# Minibinder swaps against a Micrococcales PIN domain-containing protein

The target was a PIN domain-containing protein from Micrococcales.

Target sequence: MALVYFDSAAILSLIVESPRTRLARRLWHGADLIATAHVARVQVPAALAQARRAGLIGEAGLDSSLATWRGVLDASYVLEAGPDLSDRAAGLVLEHDLRSDDAWHLAAAEKLLSGGGIGALWDERLSRAVAELGLRNVH

Starting binder sequence: MSKKEVLREYTYRLINEEDDDDMTFDGFTEEQKKILLEVYKNALESLVEFVNSEDGKKGEKNERVRRGFIRLYKRYEKAIKLLQ

Modelled complex:
């Protein structure tokens, strides 16, 4: 299919059943390469831990979800933070009124999708900026 | 059809096609195929630049990621050949 960029919301749709799980699985299985940003390393476990604290999943559910996350992580390209990515993310915070975590995803997606590829950027806070940058995003 | 609309239609086909070995551009006009050819040429150039960058080299330490770069390269090369 293509390079497919997943934000943490899209990754969570692979791990925890949601209305978009079918699309997330289609993209995951069809992609030549799955990519995400370094912030997902914390964002995904943080969301799973919050779901456990909220009673949405049990302890066994957390354990199985973390195992699935490990498999996703091991199979994915993770763009690490560097000076150029940091500078771009800072610019995006100012240009689009983003949270820092959202700006990292947007900067990484901009870099990795610049030649081609498909975005699965499903965090609602990103929707406006994704459209303004003209990223090829599916939802 | 504008470049944006051509890319949207092709993206829809990519997501809904199950067999990657059956790559085809049937159903696009010659003008639309020229748009897609330029897209794939730019994608191939960007991929080669990225793979040779420090970020790309770090990713190649993961064998599954390295194989992903190879799959992308082969896909882009095949698309360019079919669109020429």
């Amino acid at each position: 299919m293509a390079l497919v960029y997943f934000d943490s919301a899209a990754i969570l749709s692979l791990i925890v059943e949601s209305p978009r799980t079918r699309l997330a699985r289609r993209l995951w299985h069809g992609a030549d390469l799955i990519a995400t940003a370094h912030v997902a390393r914390v964002q995904v476990p943080a969301a799973l831990a919050q779901a456990r604290r909220a009673g949405l999943i049990g302890e066994a559910g957390l354990d199985s979800s973390l195992a699935t996350w490990r498999g996703v992580l091991d199979a994915s390209y993770v763009l690490e933070a560097g000076p150029d990515l940091s500078d771009r993310a800072a610019g995006l915070v100012l240009e689009h009124d983003l949270r820092s975590d959202d700006a990292w995803h947007l900067a990484a997606a901009e870099k990795l999708l610049s030649g081609g590829g498909i975005g699965a950027l499903w965090d609602e806070r990103l929707s406006r900026a994704v459209a303004e940058l003209g990223l090829r995003n599916v939802h | 059809m504008s470049k944006k609309e051509v890319l949207r239609e092709y993206t829809y086909r990519l997501i809904n096609e199950e067999d990657d070995d059956d790559m085809t551009f049937d159903g696009f006009t010659e003008e639309q195929k020229k748009i897609l050819l330029e897209v794939y040429k730019n994608a191939l150039e960007s991929l080669v630049e990225f793979v040779n960058s420090e970020d790309g080299k770090k990713g190649e330490k993961n064998e599954r990621v390295r194989r992903g770069f190879i799959r992308l390269y082969k896909r882009y090369e095949k698309a360019i050949k079919l669109l020429q």

All structures and binding outcomes here came from computation, not measurement.

1. The first mutant made the swaps Ile15Val, Asp20Glu, Ser46Asn and Asp55Glu in the starting binder, and was a far poorer predicted binder. Ile15 had rested against the target's Leu27 and Val138, while Ser46 had grazed its Ser114 and Gly115. Binder Asp20 had hydrogen-bonded to the backbone of target Met1, and binder Asp55 had met target Tyr77 and Leu79. The mutant could not be placed reliably, and no single swap could be blamed. The starting design remained the current lead.

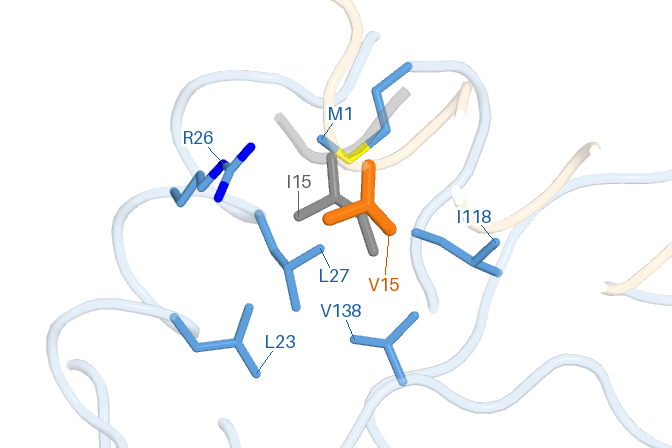
Ile15Val near target Arg26, Leu27 and Val138, with the old side chain gray, the new one orange and target residues blue. Here and below, any dashes link polar atoms that lie close in one sampled model; the text counts only contacts that most of the models share.

2. Leu14Tyr with Val65Tyr was predicted to be very harmful. Val65, in binder helix 4, had nestled against the target's Leu33 and Tyr77, and Leu14, in helix 1, had lightly touched its Met1 and Ile118. The larger, more polar tyrosines may have fitted these hydrophobic spots badly, but no dependable complex emerged to show it.

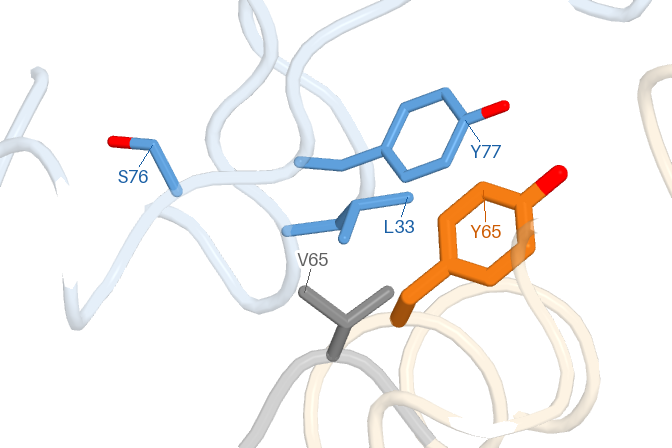
Val65Tyr beside target Leu33, Ser76 and Tyr77.

3. Combining Leu14Ile, Glu17Gln, Val65Ala and Arg75Ile gave a much poorer predicted binder, which sat differently on the target. Arg75, in helix 4, had formed a salt bridge with target Asp32 and a hydrogen bond to the backbone of target Met1. An isoleucine side chain can do neither, and the binder's Ile75, Ile14 and Gln17 found no lasting partners. Its small Ala65 only skimmed target Asp32 and Leu33. Lost charge pairing and thinner packing may both have contributed.

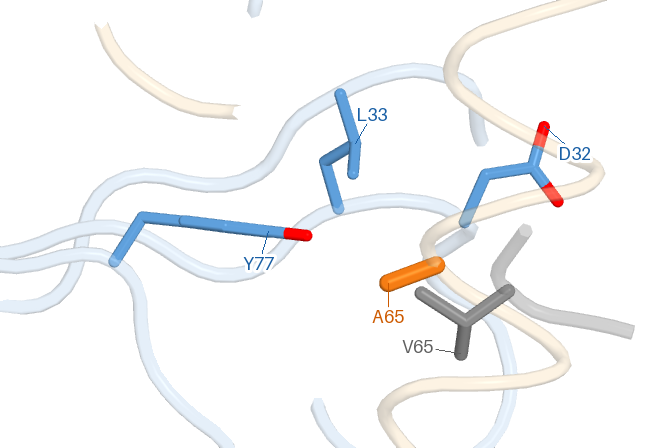
Val65Ala near target Asp32, Leu33 and Tyr77, with the old binder laid onto the new pose.

4. Leu14Ala, Asp20Glu, Gly56Trp and Phe69Leu were together predicted to be strongly harmful. The ring of Phe69, in helix 4, had lain against target Leu33 and Tyr77, and Gly56, in helix 3, had just reached that same tyrosine. Removing a ring at one position and adding a large one at the other could have spoiled the fit around it, although the mutant's placement was too uncertain to tell.

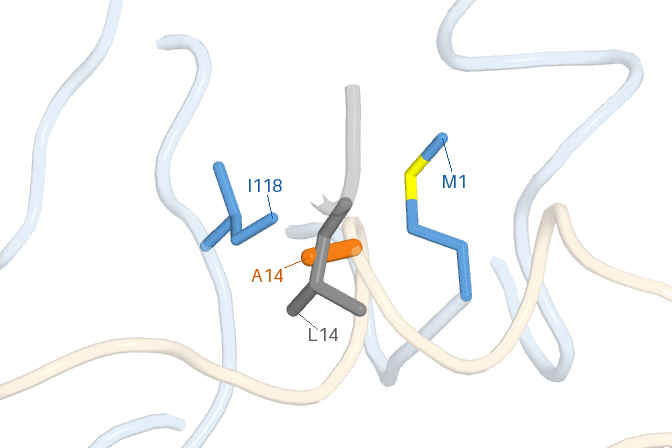
Leu14Ala near target Met1 and Ile118, with the mutant laid onto the earlier pose.

5. The mutant carrying Thr11Tyr and Ile15Gly, both in helix 1, was a far poorer predicted binder. Thr11 had touched target Ile118 and hydrogen-bonded to target Arg136. Glycine removed the side chain that had covered the target's Leu27 and Val138, and it also tends to destabilize helices. Either effect, or the bulk of tyrosine, might explain why no convincing pose was found.

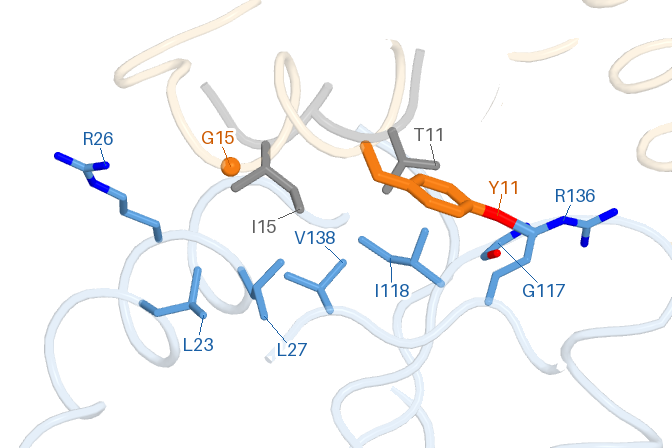
Thr11Tyr and Ile15Gly with target Leu27, Ile118, Arg136 and Val138.

6. Pairing Ile15Gln with Ala43Val was predicted to be very harmful. Ala43, in helix 2, had come close enough to target Gly115 for their backbones to hydrogen-bond, which may have left little room for a branched side chain. Glutamine, meanwhile, put a polar amide where isoleucine had met hydrophobic target residues. With no trustworthy pose, both explanations stayed tentative.

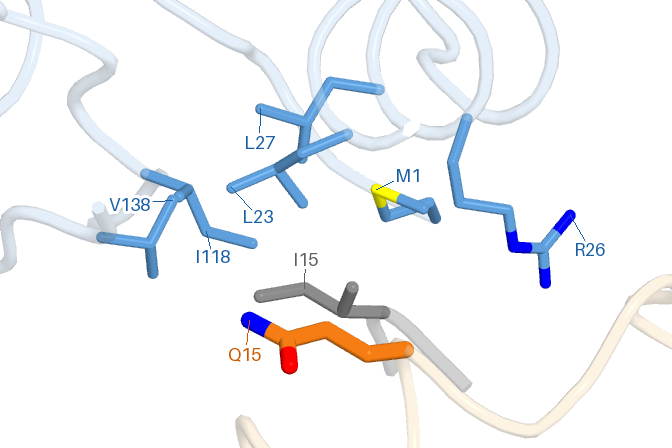
Ile15Gln near target Arg26, Leu27 and Val138, with the mutant overlaid on the earlier pose.

7. Asn16Val, Asn62Arg, Arg64Trp and Arg71Tyr produced a much poorer predicted binder. The binder's loop residue Asn62 had hydrogen-bonded to the backbone of target Asp74. In helix 4, Arg71 had done likewise with target Asp32, and Arg64 had leaned on target Ala75. Binder Asn16 had only brushed target Arg26. Bonds to a backbone depend on side-chain reach and direction, so the replacements plausibly broke them, but the new contacts could not be established.

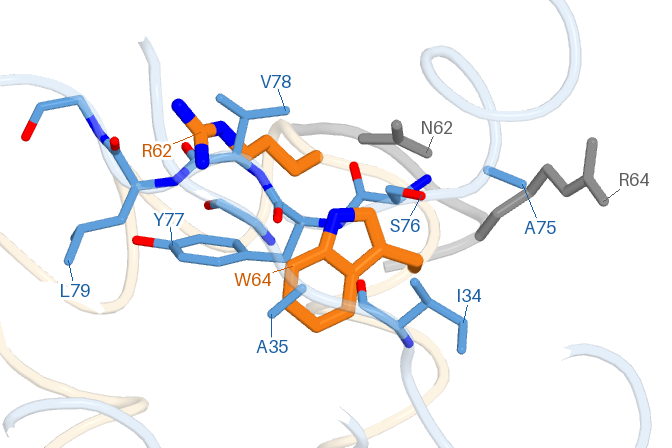
Asn62Arg and Arg64Trp near target Ala75, Ser76 and Tyr77, with the mutant laid onto the earlier pose.

8. As a set, Glu18Val, Arg71Asn, Arg75Gln and Tyr76Trp were predicted to be severely harmful. Glu18 had lacked a steady partner, and Tyr76 had hardly reached target Gly116. Both arginines, however, had engaged target Asp32, making their replacement by shorter, neutral amides a likely cause. That remained an inference, as the swaps came together and gave no reliable complex.

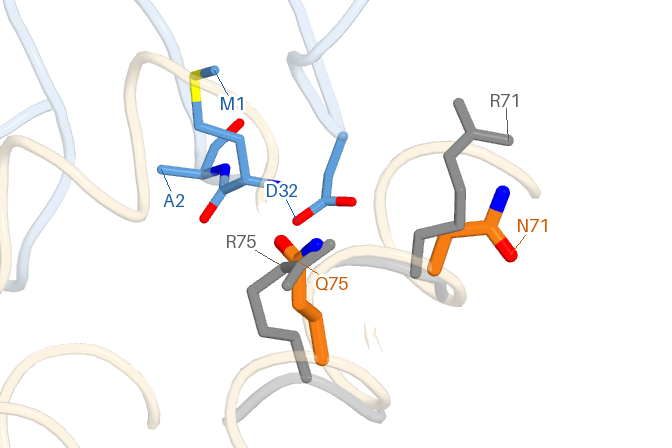
Arg75Gln and Arg71Asn near target Met1, Ala2 and Asp32, with the mutant overlaid on the earlier pose.

9. With Ile15Asn and Val65Phe, the design became a far poorer predicted binder and adopted another pose. Binder Phe65 spread across target Leu33, Ala75, Ser76 and Tyr77, while binder Asn15 lay against target Arg136 instead of Leu27 and Val138. The ring's wider footprint apparently did not make up for the rearrangement, which either swap could have caused.

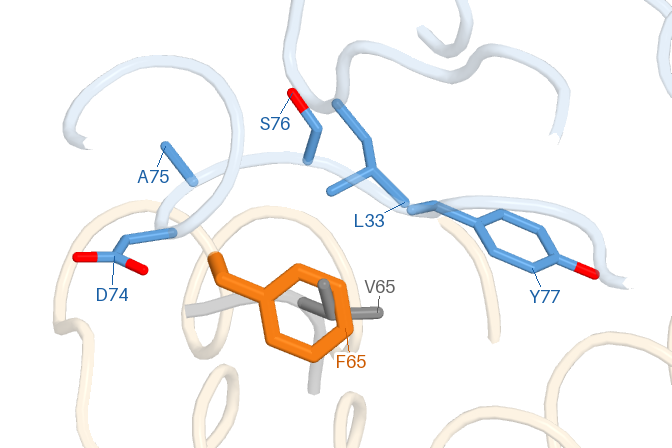
Val65Phe among target Leu33, Ala75, Ser76 and Tyr77.

10. The combination of Thr29Asp, Ala43Leu, Asp55Glu and Val65Ser was predicted to be highly harmful. The binder shifted, its Glu55 forming a salt bridge with target Lys111 and its Ser65 hydrogen-bonding to the backbone of target Ser76 and Tyr77. Binder Leu43 pressed on target Gly115 and Gly116 without alanine's backbone bond, binder Arg75 stopped packing against target Asp32, and the new Asp29 stayed unengaged. The added polar contacts seemingly mattered less than the original fit. The starting design was still the current lead.

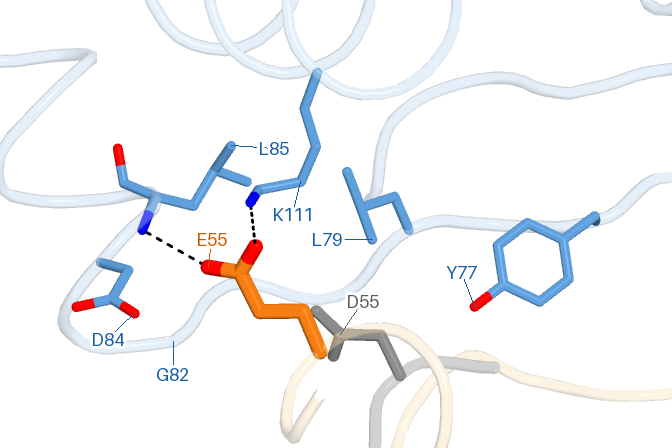
Asp55Glu with target Tyr77, Leu79 and Lys111.

11. Leu14Glu with Asp20Pro was predicted to be helpful. Where leucine had only grazed target Met1 and Ile118, glutamate settled against both and formed a salt bridge with target Arg136. Its nonpolar stem and charged tip probably suited this hydrophobic patch with a positive neighbor. Proline gave up the binder loop's hydrogen bond to target Met1, and binder Thr11 lost its packing with target Ile118. Neither swap was tested alone, and both were carried forward in what became the current lead.

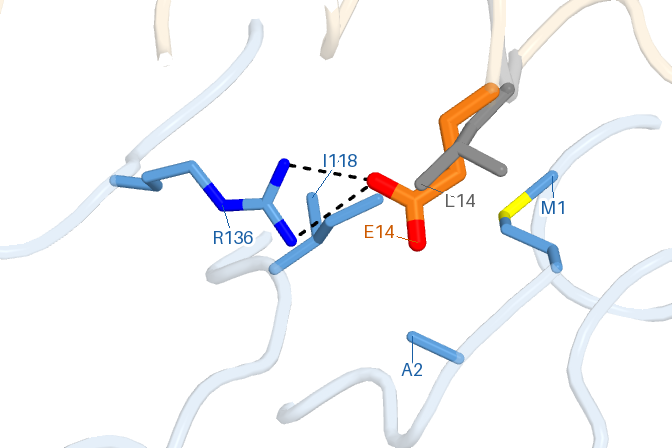
Leu14Glu with target Met1, Ile118 and Arg136.

12. Adding Thr11Tyr and Glu18Arg to the current lead gave a poorer predicted binder. Tyr11 lay against target Ile118 and Arg136, but threonine's hydrogen bond to that arginine disappeared, as did the salt bridge from binder Glu14. In the loop, Arg18 brought a positive charge close to target Arg26. Binder Asn16 gained a hydrogen bond to Arg26 while binder Glu17 lost one, and binder Val65 parted from target Leu33. Less favorable charge pairing may explain the result, and neither swap was kept.

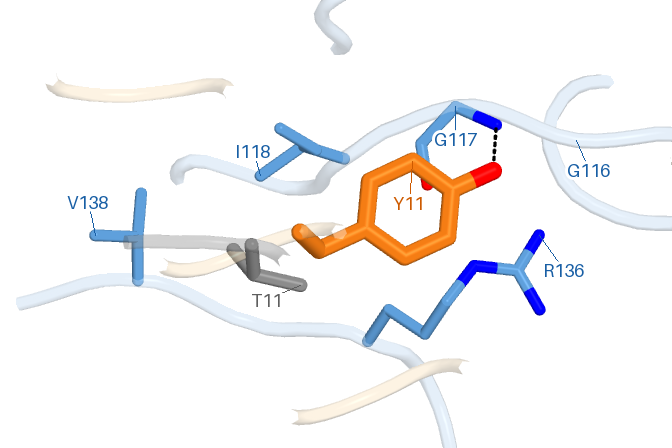
Thr11Tyr beside target Ile118, Arg136 and Val138.

13. Ile15Val, Glu17Gln, Val39Leu and Lys58Arg yielded a better predicted binder. Val15 kept a hydrophobic contact with target Leu27, though not with Val138, and binder Thr11 regained target Ile118. Leu39, in helix 2, brushed target Gly115, Gly116 and Arg136, and Arg58, in helix 3, just reached target Glu80. Binder positions 15 and 17 lost their backbone hydrogen bonds to target Arg26, and position 17 also lost its bond to target Met1, so the contacts did not clearly explain the gain. This mutant became the current lead, retaining Leu14Glu and Asp20Pro.

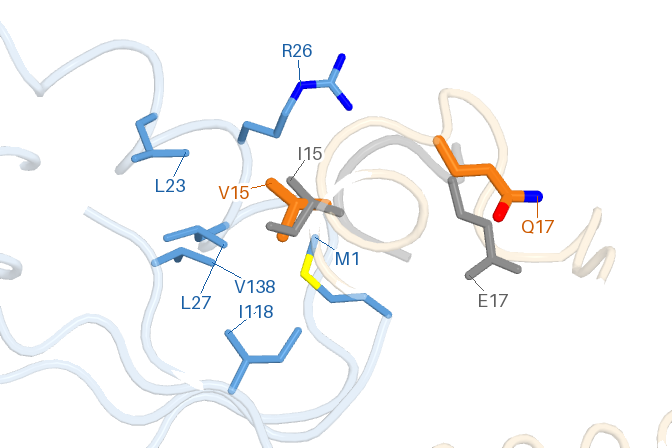
Ile15Val and Glu17Gln near target Met1, Arg26, Leu27 and Val138.

14. Asp55Met and Leu72Arg were jointly predicted to be very harmful. In the current lead, Leu72 of helix 4 sat among target Ala2, Leu3, Asp32 and Leu33. Asp55 of helix 3 made a backbone hydrogen bond to target Tyr77, touched target Leu79 and paired with target Lys111. The mutant docked differently, with Met55 disengaged and Arg72 salt-bridged to target Asp32. That bridge was probably a poor trade for the lost packing and charge pair, and the swaps were dropped.

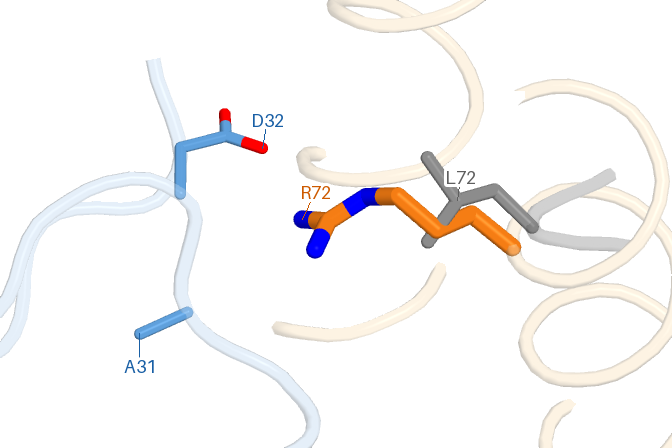
Leu72Arg near target Ala31 and Asp32, with the old binder laid onto the new pose.

15. The mutant with Asn16Gln, Pro20Ile, Asp55Phe and Leu72Arg was a far poorer predicted binder than the current lead. Asn16 and Pro20 had made only glancing contacts. The other swaps again removed the acid facing target Lys111 and put a charge into the largely hydrophobic site by target Leu3 and Leu33. No credible pose emerged, and because binder positions 55 and 72 changed together both times, their effects could not be separated.

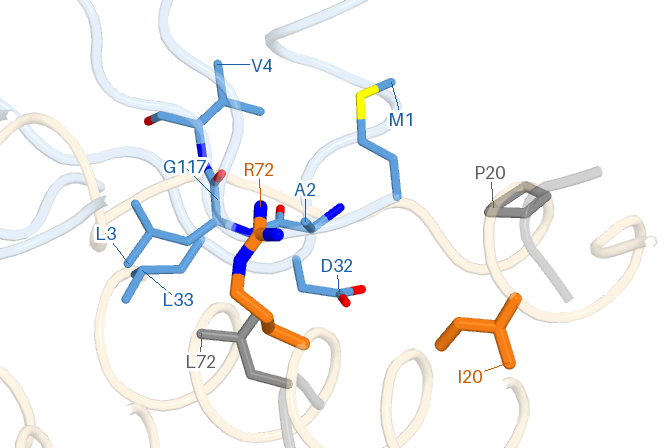
Leu72Arg and Pro20Ile near target Met1, Leu3, Asp32 and Leu33, with the mutant laid onto the earlier pose.

16. Gly68Leu plus Arg71Asn, both in helix 4, was predicted to be strongly harmful. Leu68 rested on target Leu33, which glycine had scarcely reached, but Asn71 lost arginine's hold on target Asp32. Elsewhere, binder Val15, Leu39 and Ser46 gained contacts with target Met1, Gly116 and Ser114, respectively. Binder Asp55 and Asn62 lost their hydrogen bonds to target Tyr77 and Asp74, and binder Arg64 left target Ala75. The added bulk may have wedged that side of the interface open, though losing the arginine could also have been responsible.

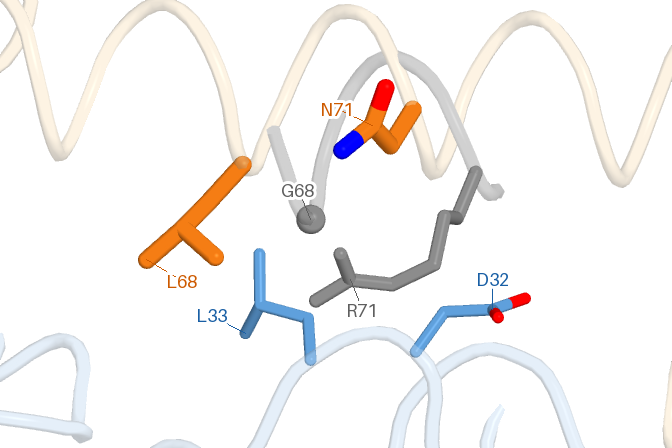
Gly68Leu and Arg71Asn beside target Asp32 and Leu33.

The best design overall was mutant 13, which carried Leu14Glu, Ile15Val, Glu17Gln, Asp20Pro, Val39Leu and Lys58Arg. It was a far better predicted binder than the starting design, with a confidently modelled interface.

Final binder sequence: MSKKEVLREYTYREVNQEDPDDMTFDGFTEEQKKILLELYKNALESLVEFVNSEDGKRGEKNERVRRGFIRLYKRYEKAIKLLQ

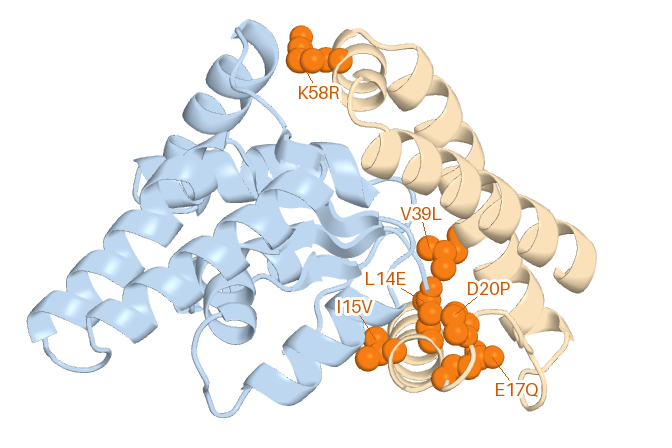
The whole final complex, with the target pale blue, the binder pale orange and side chains that differ from the start as orange spheres.

The predictions favored a hydrophobic center, with binder Val65 and Phe69 on target Leu33 and Tyr77, and binder Leu72 by target Leu3 and Leu33. Binder Phe50, which was never swapped, covered target Tyr77, Leu79, Lys111 and Leu112. Around this center they favored complementary charges: binder Arg71 and Arg75 at target Asp32, binder Asp55 at target Lys111, and binder Glu14 at target Arg136. The best design also kept a small hydrogen-bonding Thr11 by target Arg136, an aliphatic residue at position 15 against target Leu27, and its Ala43 and Asn62 bonded to the target's backbone.

The predictions disfavored mutants with glycine or a polar amide at binder position 15, a smaller or aromatic residue at 65, extra bulk at 11, 43, 56 or 68, arginine at 72, or a replacement for Asp55, Arg71 or Arg75. Since every mutant combined swaps, these preferences were inferred rather than isolated. New contacts did not rescue predicted binding in any mutant whose pose shifted or changed.